# Antibody design against TsaE

Target, the tRNA threonylcarbamoyladenosine biosynthesis protein TsaE: MYSQNEATLVAIGEKLGRVLQPNQVLVLSGELGAGKTTFTKGLALGLDIKQMIKSPTYTIVREYEGRLPLYHLDVYRIGDDPDSIDLDDFLYGNGVTVIEWGDLLDSSLLDDYLFIRIEKEENGRRLTFQPHGPKSERLAEEVQYD

Starting Fv, with heavy (HC) and light (LC) chains each numbered sequentially: VH: QVQLQESGPGLVKPSETLSLTCTVSGGSVSDSDAEWGWIRQPPGKGLEWIGSINHIRITFYNPSLKSRVTISVDTSKNQFSLKMNSMTAADTAVYYCARIDAYDDDDDDDDKPGEFAYWGQGTLVTVSS VL: QSALTQPPSVSGAPGQRVAISCTGSSAINFELTGAHWYQQLPRTAPKLLIYGNDKRPSGVPDRFSGSQSGTSASLVITGLQPEDEADYFCQSYDDKESSYVFGTGTKVTVL

Co-folded model of the target and the binder:
């Protein structure tokens, strides 16, 4: 999937956000400045979140309220130290968990998740959706048919 | 405005444990935009970050000190604390607590590591037999 | 062996301009992690002077300014005043060591 600009990236995120269900997990991957926070602002619109979305790279976790709770995590700062964070409060919190740099985590900590890669290309962004598990497979199908 | 005040003993014997507490007023230790840190300064020397703790109790430690440092928070008292084991004369310093602000450039995709925005007055800790 | 190196001292007469450099090791890129600056008057706590390379908190005079060029950051004091005599520290973050790092410190003397 291709995004030509920031508004298109937000719109893709919003579309996904409108269909998210409790305990769904998104793993966002992308280089610095790739659009992970911009995409998450879109997700927040789809979740009817009114608070301003801020990057959690150095705060690790930010929590928001909308039609579902949003747990916005970034594991960049804690890197390959899986004992630094207990994910259970977020993964089982009946909300949506979004993990930036989540490919740094031991994959055994995540059961059903949608992996979303955002890559800069010369004229925009390429988004790749890789589901892991049946809930994430359905979610990926819903996004790709519109 | 956020204000911070260190408390604890000024004298610690070699090999014993330092225990310091920082009381926060004008703000909350649970603020998701804040990280709460400990910094020390040996007399006539520079500043050394010891470690910090955030709003969900994730701790970060200076690797050179990590084996003997524990930082904790007490939300009911709006305080955070430092314990440092196995004190030696080299640990004699002024100890500061501070609030580290999340630095968020709204035009950036990711935030940046923050600044030490508010400091306590400092407390001298002397390690002497 | 600090990741951030500063000159030990600089001096100037009242009204003059002084500059303090902060040079990062290869692990430091101030465009990514930011340079922050602190003033420490004798026997007092450090006070935030500049954050995010070039931003001034409320109450800091505009004669203090900051800049960066990737591996180097600079604090400039124009119109030097006697009360500017203090120690100045830069600070950033080492992503490799996951650590806040302070510069070696610079004593500013007003002649």
């Amino acid at each position: 999937m291709y995004s030509q600009n920031e508004a298109t990236l937000v719109a893709i995120g919003e579309k996904l956000g409108r269909v998210l269900q409790p305990n769904q997990v998104l793993v966002l991957s992308g280089e610095l400045g790739a659009g992970k926070t911009t995409f998450t602002k879109g997700l927040a619109l789809g979740l009817d979140i009114k608070q301003m979305i801020k990057s959690p790279t150095y705060t690790i976790v930010r929590e928001y309220e909308g039609r579902l709770p949003l747990y916005h995590l970034d594991v960049y700062r804690i890197g390959d130290d899986p004992d630094s964070i207990d994910l259970d409060d977020f993964l089982y919190g009946n909300g949506v968990t979004v993990i930036e740099w989540g490919d740094l985590l031991d994959s055994s900590l995540l059961d059903d998740y949608l992996f979303i890669r955002i890559e800069k290309e010369e004229n925009g962004r390429r988004l790749t959706f890789q589901p892991h598990g049946p809930k994430s497979e359905r979610l990926a199908e819903e996004v790709q048919y519109d | 405005q956020v204000q911070l005040q260190e408390s604890g003993p000024g004298l610690v014997k070699p090999s014993e444990t330092l225990s310091l507490t920082c009381t926060v007023s004008g703000g909350s230790v649970s603020d998701s935009d804040a990280e709460w840190g400990w910094i020390r300064q040996p007399p006539g020397k520079g500043l050394e970050w010891i470690g910090s703790i955030n709003h969900i109790r994730i701790t970060f430690y200076n690797p050179s000190l990590k084996s003997r440092v524990t930082i904790s928070v007490d939300t009911s008292k709006n305080q955070f604390s430092l314990k440092m084991n196995s004190m030696t004369a080299a640990d004699t310093a002024v100890y500061y607590c501070a609030r580290i602000d999340a630095y968020d450039d709204d035009d950036d995709d990711d935030d940046k590591p923050g600044e030490f925005a508010y400091w306590g007055q400092g407390t001298l800790v002397t390690v002497s037999s | 062996q600090s990741a951030l190196t500063q000159p030990p001292s600089v001096s100037g007469a009242p009204g003059q301009r002084v500059a303090i450099s902060c040079t990062g090791s290869s692990a430091i890129n101030f465009e990514l992690t930011g340079a922050h600056w602190y003033q420490q008057l004798p026997r007092t706590a450090p006070k935030l002077l500049i954050y995010g390379n070039d931003k001034r908190p409320s109450g800091v005079p505009d004669r203090f300014s900051g800049s960066q060029s990737g591996t180097s950051a600079s604090l400039v004091i124009t119109g030097l005043q006697p009360e500017d005599e203090a120690d100045y520290f830069c600070q950033s973050y080492d992503d490799k060591e996951s650590s806040y790092v302070f510069g070696t410190g610079t004593k500013v003397t007003v002649l």

All structures here were modeled, so every effect on binding is a prediction rather than a measurement.

## HC D109T + LC S98G

Versus the baseline, HC D109T + LC S98G was predicted to bind equally well. In CDR-H3, D109 had hydrogen-bonded to the backbone of target G35, K36 and T37, whereas threonine only rested against T37. In CDR-L3, S98 had grazed target R77, and glycine made no lasting contact. The lost bonds seemed dispensable, and the starting design remained the baseline.

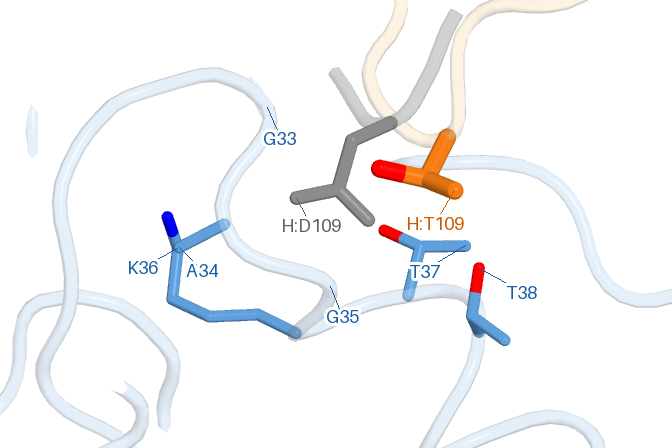
HC D109T near target G35, K36 and T37, with the old side chain gray, the new one orange and target residues blue. In every panel, a dashed line is a polar contact in that particular model; the description keeps to bonds found in a majority of the models.

## HC H55V + HC P113V

The HC H55V + HC P113V variant was predicted to bind the target far worse. H55 in CDR-H2 had hydrogen-bonded to the backbone of target V61, and P113 in CDR-H3 had lain against target Y58. Valine offers neither histidine's polar ring nor proline's backbone constraint. However, the variant could not be placed reliably, so the cause stayed uncertain.

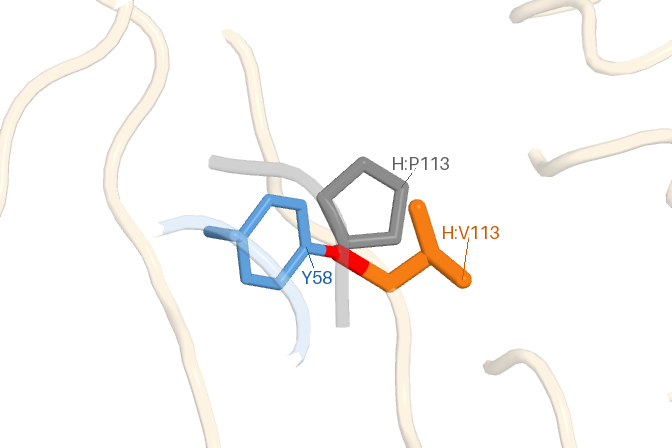
HC P113V beside target Y58.

## HC D110E + LC Y100W

HC D110E + LC Y100W was a probable wash for predicted binding. In CDR-H3, the longer glutamate added a salt bridge to target K36 and a hydrogen bond to T57, but stayed near the like-charged D74 and E100. In CDR-L3, tryptophan lacked the tyrosine hydroxyl and lost the hydrogen bond to target R77. Gain and loss may have canceled, and neither replacement was kept.

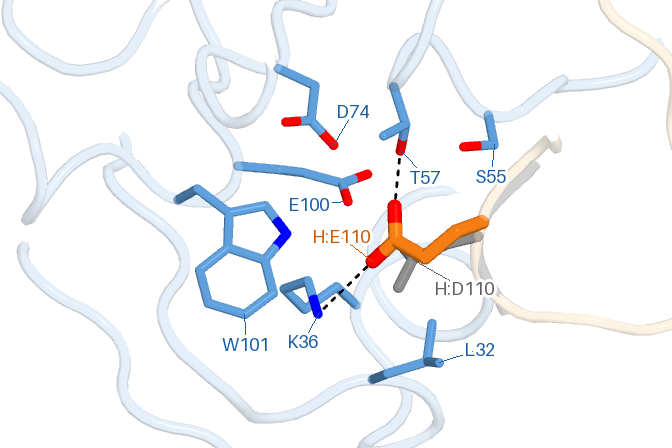
HC D110E among target L32, K36, T57, D74 and E100.

## HC D104N + LC Y100L

Compared with the baseline, HC D104N + LC Y100L was predicted to bind worse. D104 in CDR-H3 had only brushed target K54 and S55, and asparagine made no stable contact. Leucine gave up the LC Y100 hydrogen bond to target R77. Elsewhere, HC D111 lost its bonds to the backbone of target T57 and Y58, which new contacts with Y58 apparently did not offset.

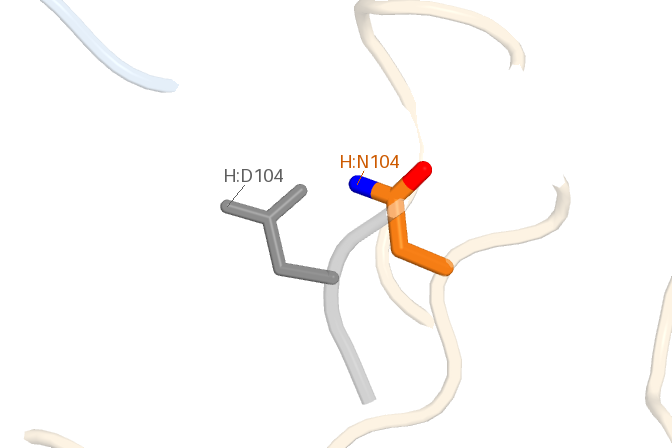
HC D104N, with the old binder overlaid on the new pose and no target residue close enough to draw.

## HC F60N + HC D109E

For the HC F60N + HC D109E variant, the prediction was weaker binding. F60, by CDR-H2, had packed against target I60 and R77, and the smaller, polar asparagine held neither. Glutamate at HC 109 kept contact with target T37 and bonded to S55 backbone to backbone. The pose shifted, and target R77 lost its salt bridge with HC E35 and its hydrogen bond with LC Y93, plausibly contributing to the decline.

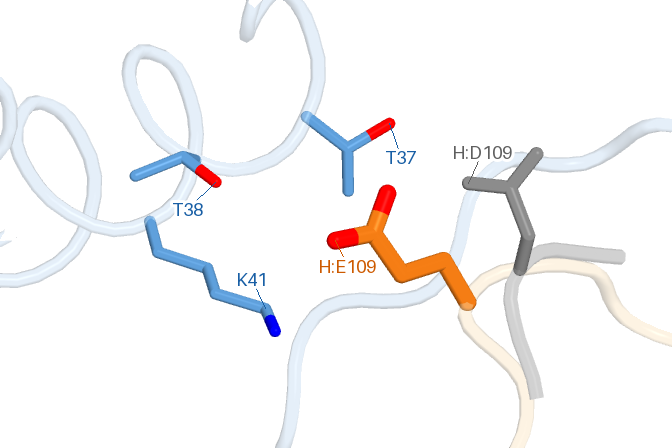
HC D109E near target T37, T38 and K41, with the old binder overlaid on the new pose.

## HC N54G + HC D111L

HC N54G + HC D111L was a probable major impairment to predicted binding. N54 in CDR-H2 had hydrogen-bonded to the backbone of target T59, and D111 in CDR-H3 to that of T57 and Y58. Neither glycine nor leucine can make such side-chain bonds. No trustworthy pose emerged, and the loss could not be assigned to either replacement.

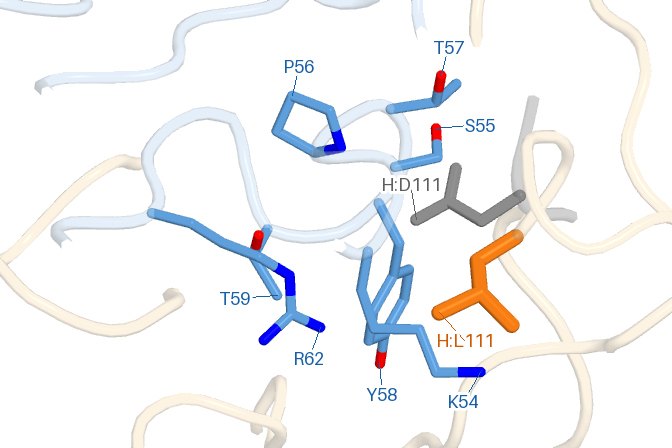
HC D111L beside the target loop from K54 to T59.

## HC A102F + HC D110E

Versus the baseline, HC A102F + HC D110E was predicted to bind better. A102 in CDR-H3 had scarcely reached target T59 and R62, while phenylalanine packed against Y58 and T59. HC E110 hydrogen-bonded to target T57 and remained near E100, though no longer D74. The large ring probably filled unused space, but neither replacement was tested alone. Both entered the new baseline.

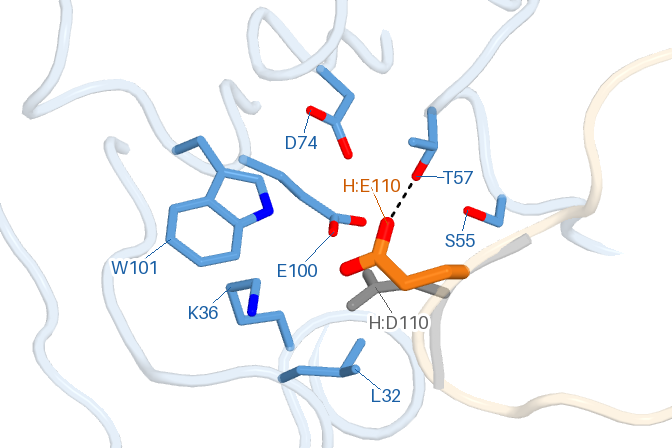
HC D110E with target K36, T57, D74 and E100 nearby.

## HC F60H + HC D109T

The HC F60H + HC D109T variant was expected to bind the target about the same. Histidine traded phenylalanine's packing on target I60, R77 and I78 for a hydrogen bond to the R77 backbone. HC D109 by now only grazed the target, and threonine made a backbone bond with S55. Target R77 lost HC E35 and LC Y93 but gained a salt bridge with LC D95, perhaps an even exchange. The baseline stood.

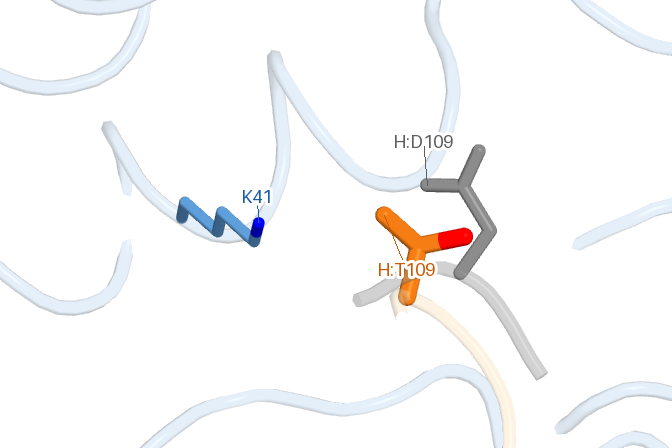
HC D109T near target K41, with the old binder overlaid on the new pose.

## HC D109S + LC D95E

HC D109S + LC D95E was a probable wash in the modeled binding. Serine at HC 109 bonded to target S55 through the backbone, which requires no particular side chain. In CDR-L3, glutamate preserved the hydrogen bond from D95 to target Y58, suggesting that either acid could serve. Neither replacement was carried forward.

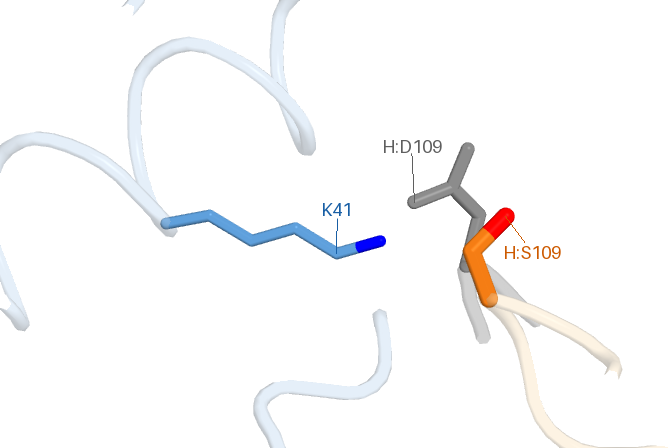
HC D109S near target K41, with the old binder overlaid on the new pose.

## HC F102M + HC D111M

Relative to the baseline, HC F102M + HC D111M was predicted to bind worse. Methionine at HC 102 still packed against target Y58 and T59. At HC 111, it abandoned aspartate's bonds to the backbone of target T57 and Y58 and lay against K54 instead. LC Y100 also lost its bond to target R77. The contacts made position 111 the likelier cause.

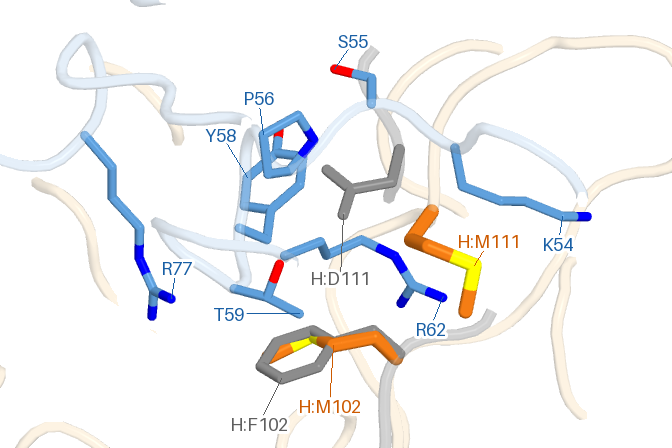
HC D111M and HC F102M near target K54, Y58 and T59.

## HC D111A + LC Y100V

With the HC D111A + LC Y100V variant, predicted binding to the target was far worse. Alanine only leaned on target S55, without aspartate's bonds to the T57 and Y58 backbone. Valine lost the tyrosine's hydrogen bond to target R77, and LC Y93 lost its own as well. Weakening both polar anchors together may explain the size of the drop.

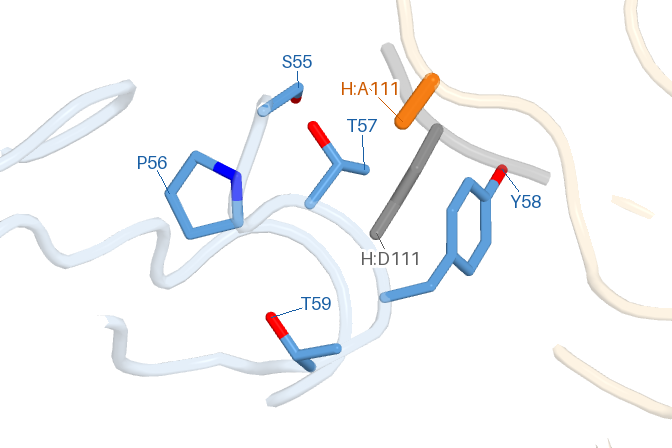
HC D111A beside target S55, T57 and Y58.

## HC F60H + HC D111V

HC F60H + HC D111V was a probable impairment to computed binding. HC H60 again bonded to the backbone of target R77, while valine exchanged aspartate's hydrogen bonds for packing on target K54 and T59. The pose moved, separating HC F102 from target Y58 and breaking the HC E35 bridge to R77. Since F60H had been tolerated alongside D109T, valine was the stronger suspect.

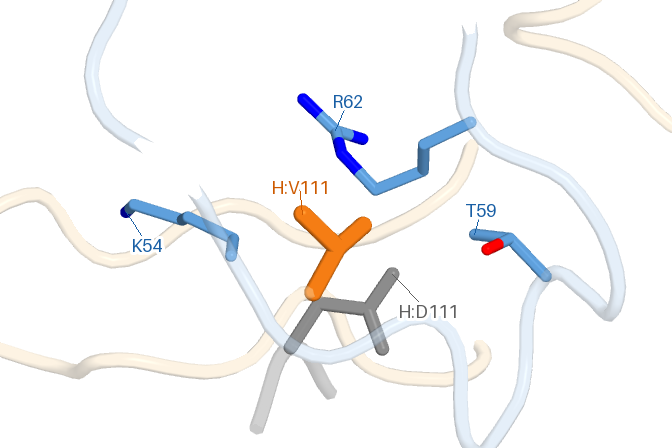
HC D111V near target K54, T59 and R62, with the old binder overlaid on the new pose.

## HC D108Y + HC D111P

Versus the baseline, HC D108Y + HC D111P was predicted to bind worse. D108 in CDR-H3 had made no lasting contact, whereas tyrosine packed against target E6 and R125 and bonded to the E6 backbone. Proline packed against target L32, T57 and Y58 but lacked aspartate's hydrogen bonds. Extra packing apparently could not substitute for a carboxylate, which is well suited to accepting bonds from backbone NH groups.

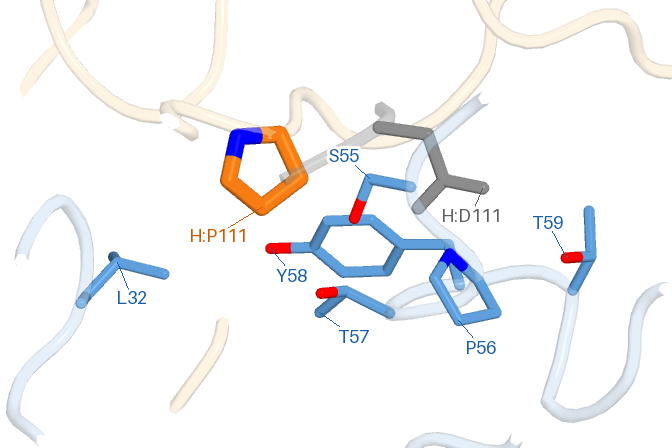
HC D111P near target L32, T57 and Y58.

## HC N54I + HC E110S

The HC N54I + HC E110S variant was predicted to bind the target better. HC N54 now made only glancing contact with target T59 and I60, and isoleucine packed against the nonpolar I60. Serine kept the hydrogen bond to target T57 while removing a negative charge near target E100, probably easing repulsion. Target R62 also switched its salt bridge from HC D33 to HC D104. The replacements joined the baseline together, their separate contributions unknown.

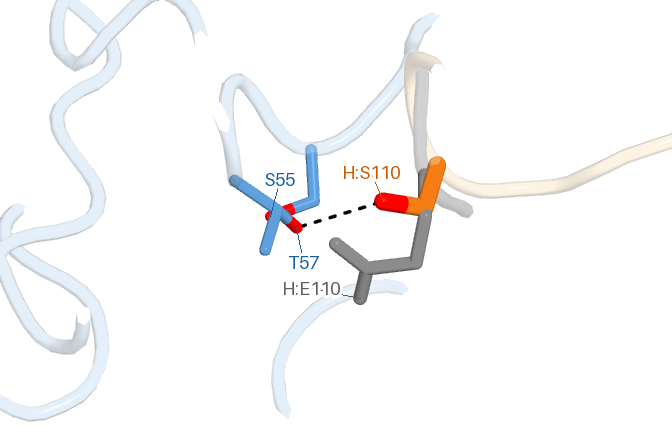
HC E110S near target S55 and T57, with the old binder overlaid on the new pose.

## HC I56R + HC D108S

HC I56R + HC D108S was a probable improvement in predicted binding. In CDR-H2, I56 had packed against target F90, while arginine just reached the oppositely charged D89. Serine preserved the backbone bond that HC D108 by then made to target K54. HC I54 moved from target I60 to T59, and HC H55 gained a bond to the T59 backbone and packing on V61. The replaced residues' own contacts did little to explain the gain. Both were kept.

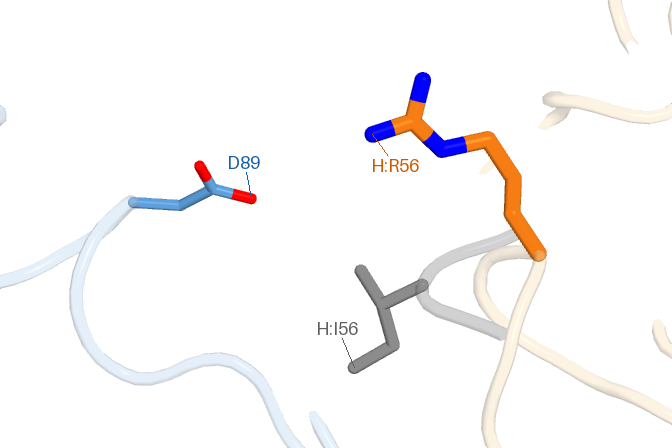
HC I56R near target D89, with the old binder overlaid on the new pose.

## The resulting design

The best design carried HC N54I + I56R + A102F + D108S + D110S, with the LC unchanged. It was predicted to bind far better than the starting design, with moderate confidence in the modeled interface.

Final sequence: VH: QVQLQESGPGLVKPSETLSLTCTVSGGSVSDSDAEWGWIRQPPGKGLEWIGSIIHRRITFYNPSLKSRVTISVDTSKNQFSLKMNSMTAADTAVYYCARIDFYDDDDSDSDKPGEFAYWGQGTLVTVSS VL: QSALTQPPSVSGAPGQRVAISCTGSSAINFELTGAHWYQQLPRTAPKLLIYGNDKRPSGVPDRFSGSQSGTSASLVITGLQPEDEADYFCQSYDDKESSYVFGTGTKVTVL

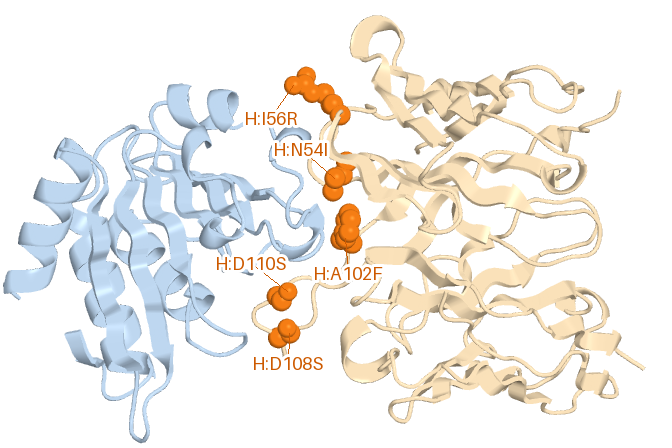
The whole final complex, with the target pale blue, the binder pale orange and side chains differing from the start shown as orange spheres.

## What the predictions favor

The predictions favored a binder that gripped the target loop from K54 to T59. Aspartate at HC 111 bonded to this loop's backbone, and every design that put a nonpolar residue there fared worse, although each carried a second replacement. Target Y58 was met by the rings of HC F102, HC P113 and LC Y93, and by a hydrogen bond from LC D95.

Target R77 formed a second anchor, suited by an acid at HC 35, tyrosines at LC 93 and 100, and a ring at HC 60. Around these anchors, the best model paired HC D104 with target R62 and HC R57 with target D86. It set nonpolar HC I54 against target T59 and HC I58 against S84 and I85, with HC H55 along T59 and V61.

A small, neutral hydrogen-bonding residue appeared to suit HC 110, near the target's acidic E100, while HC 109 tolerated threonine or serine. The predictions argued against losing the carboxylate at HC 111 and, less firmly, against aliphatic residues at LC 100, asparagine at HC 60, and replacing HC H55 and P113 together with valine.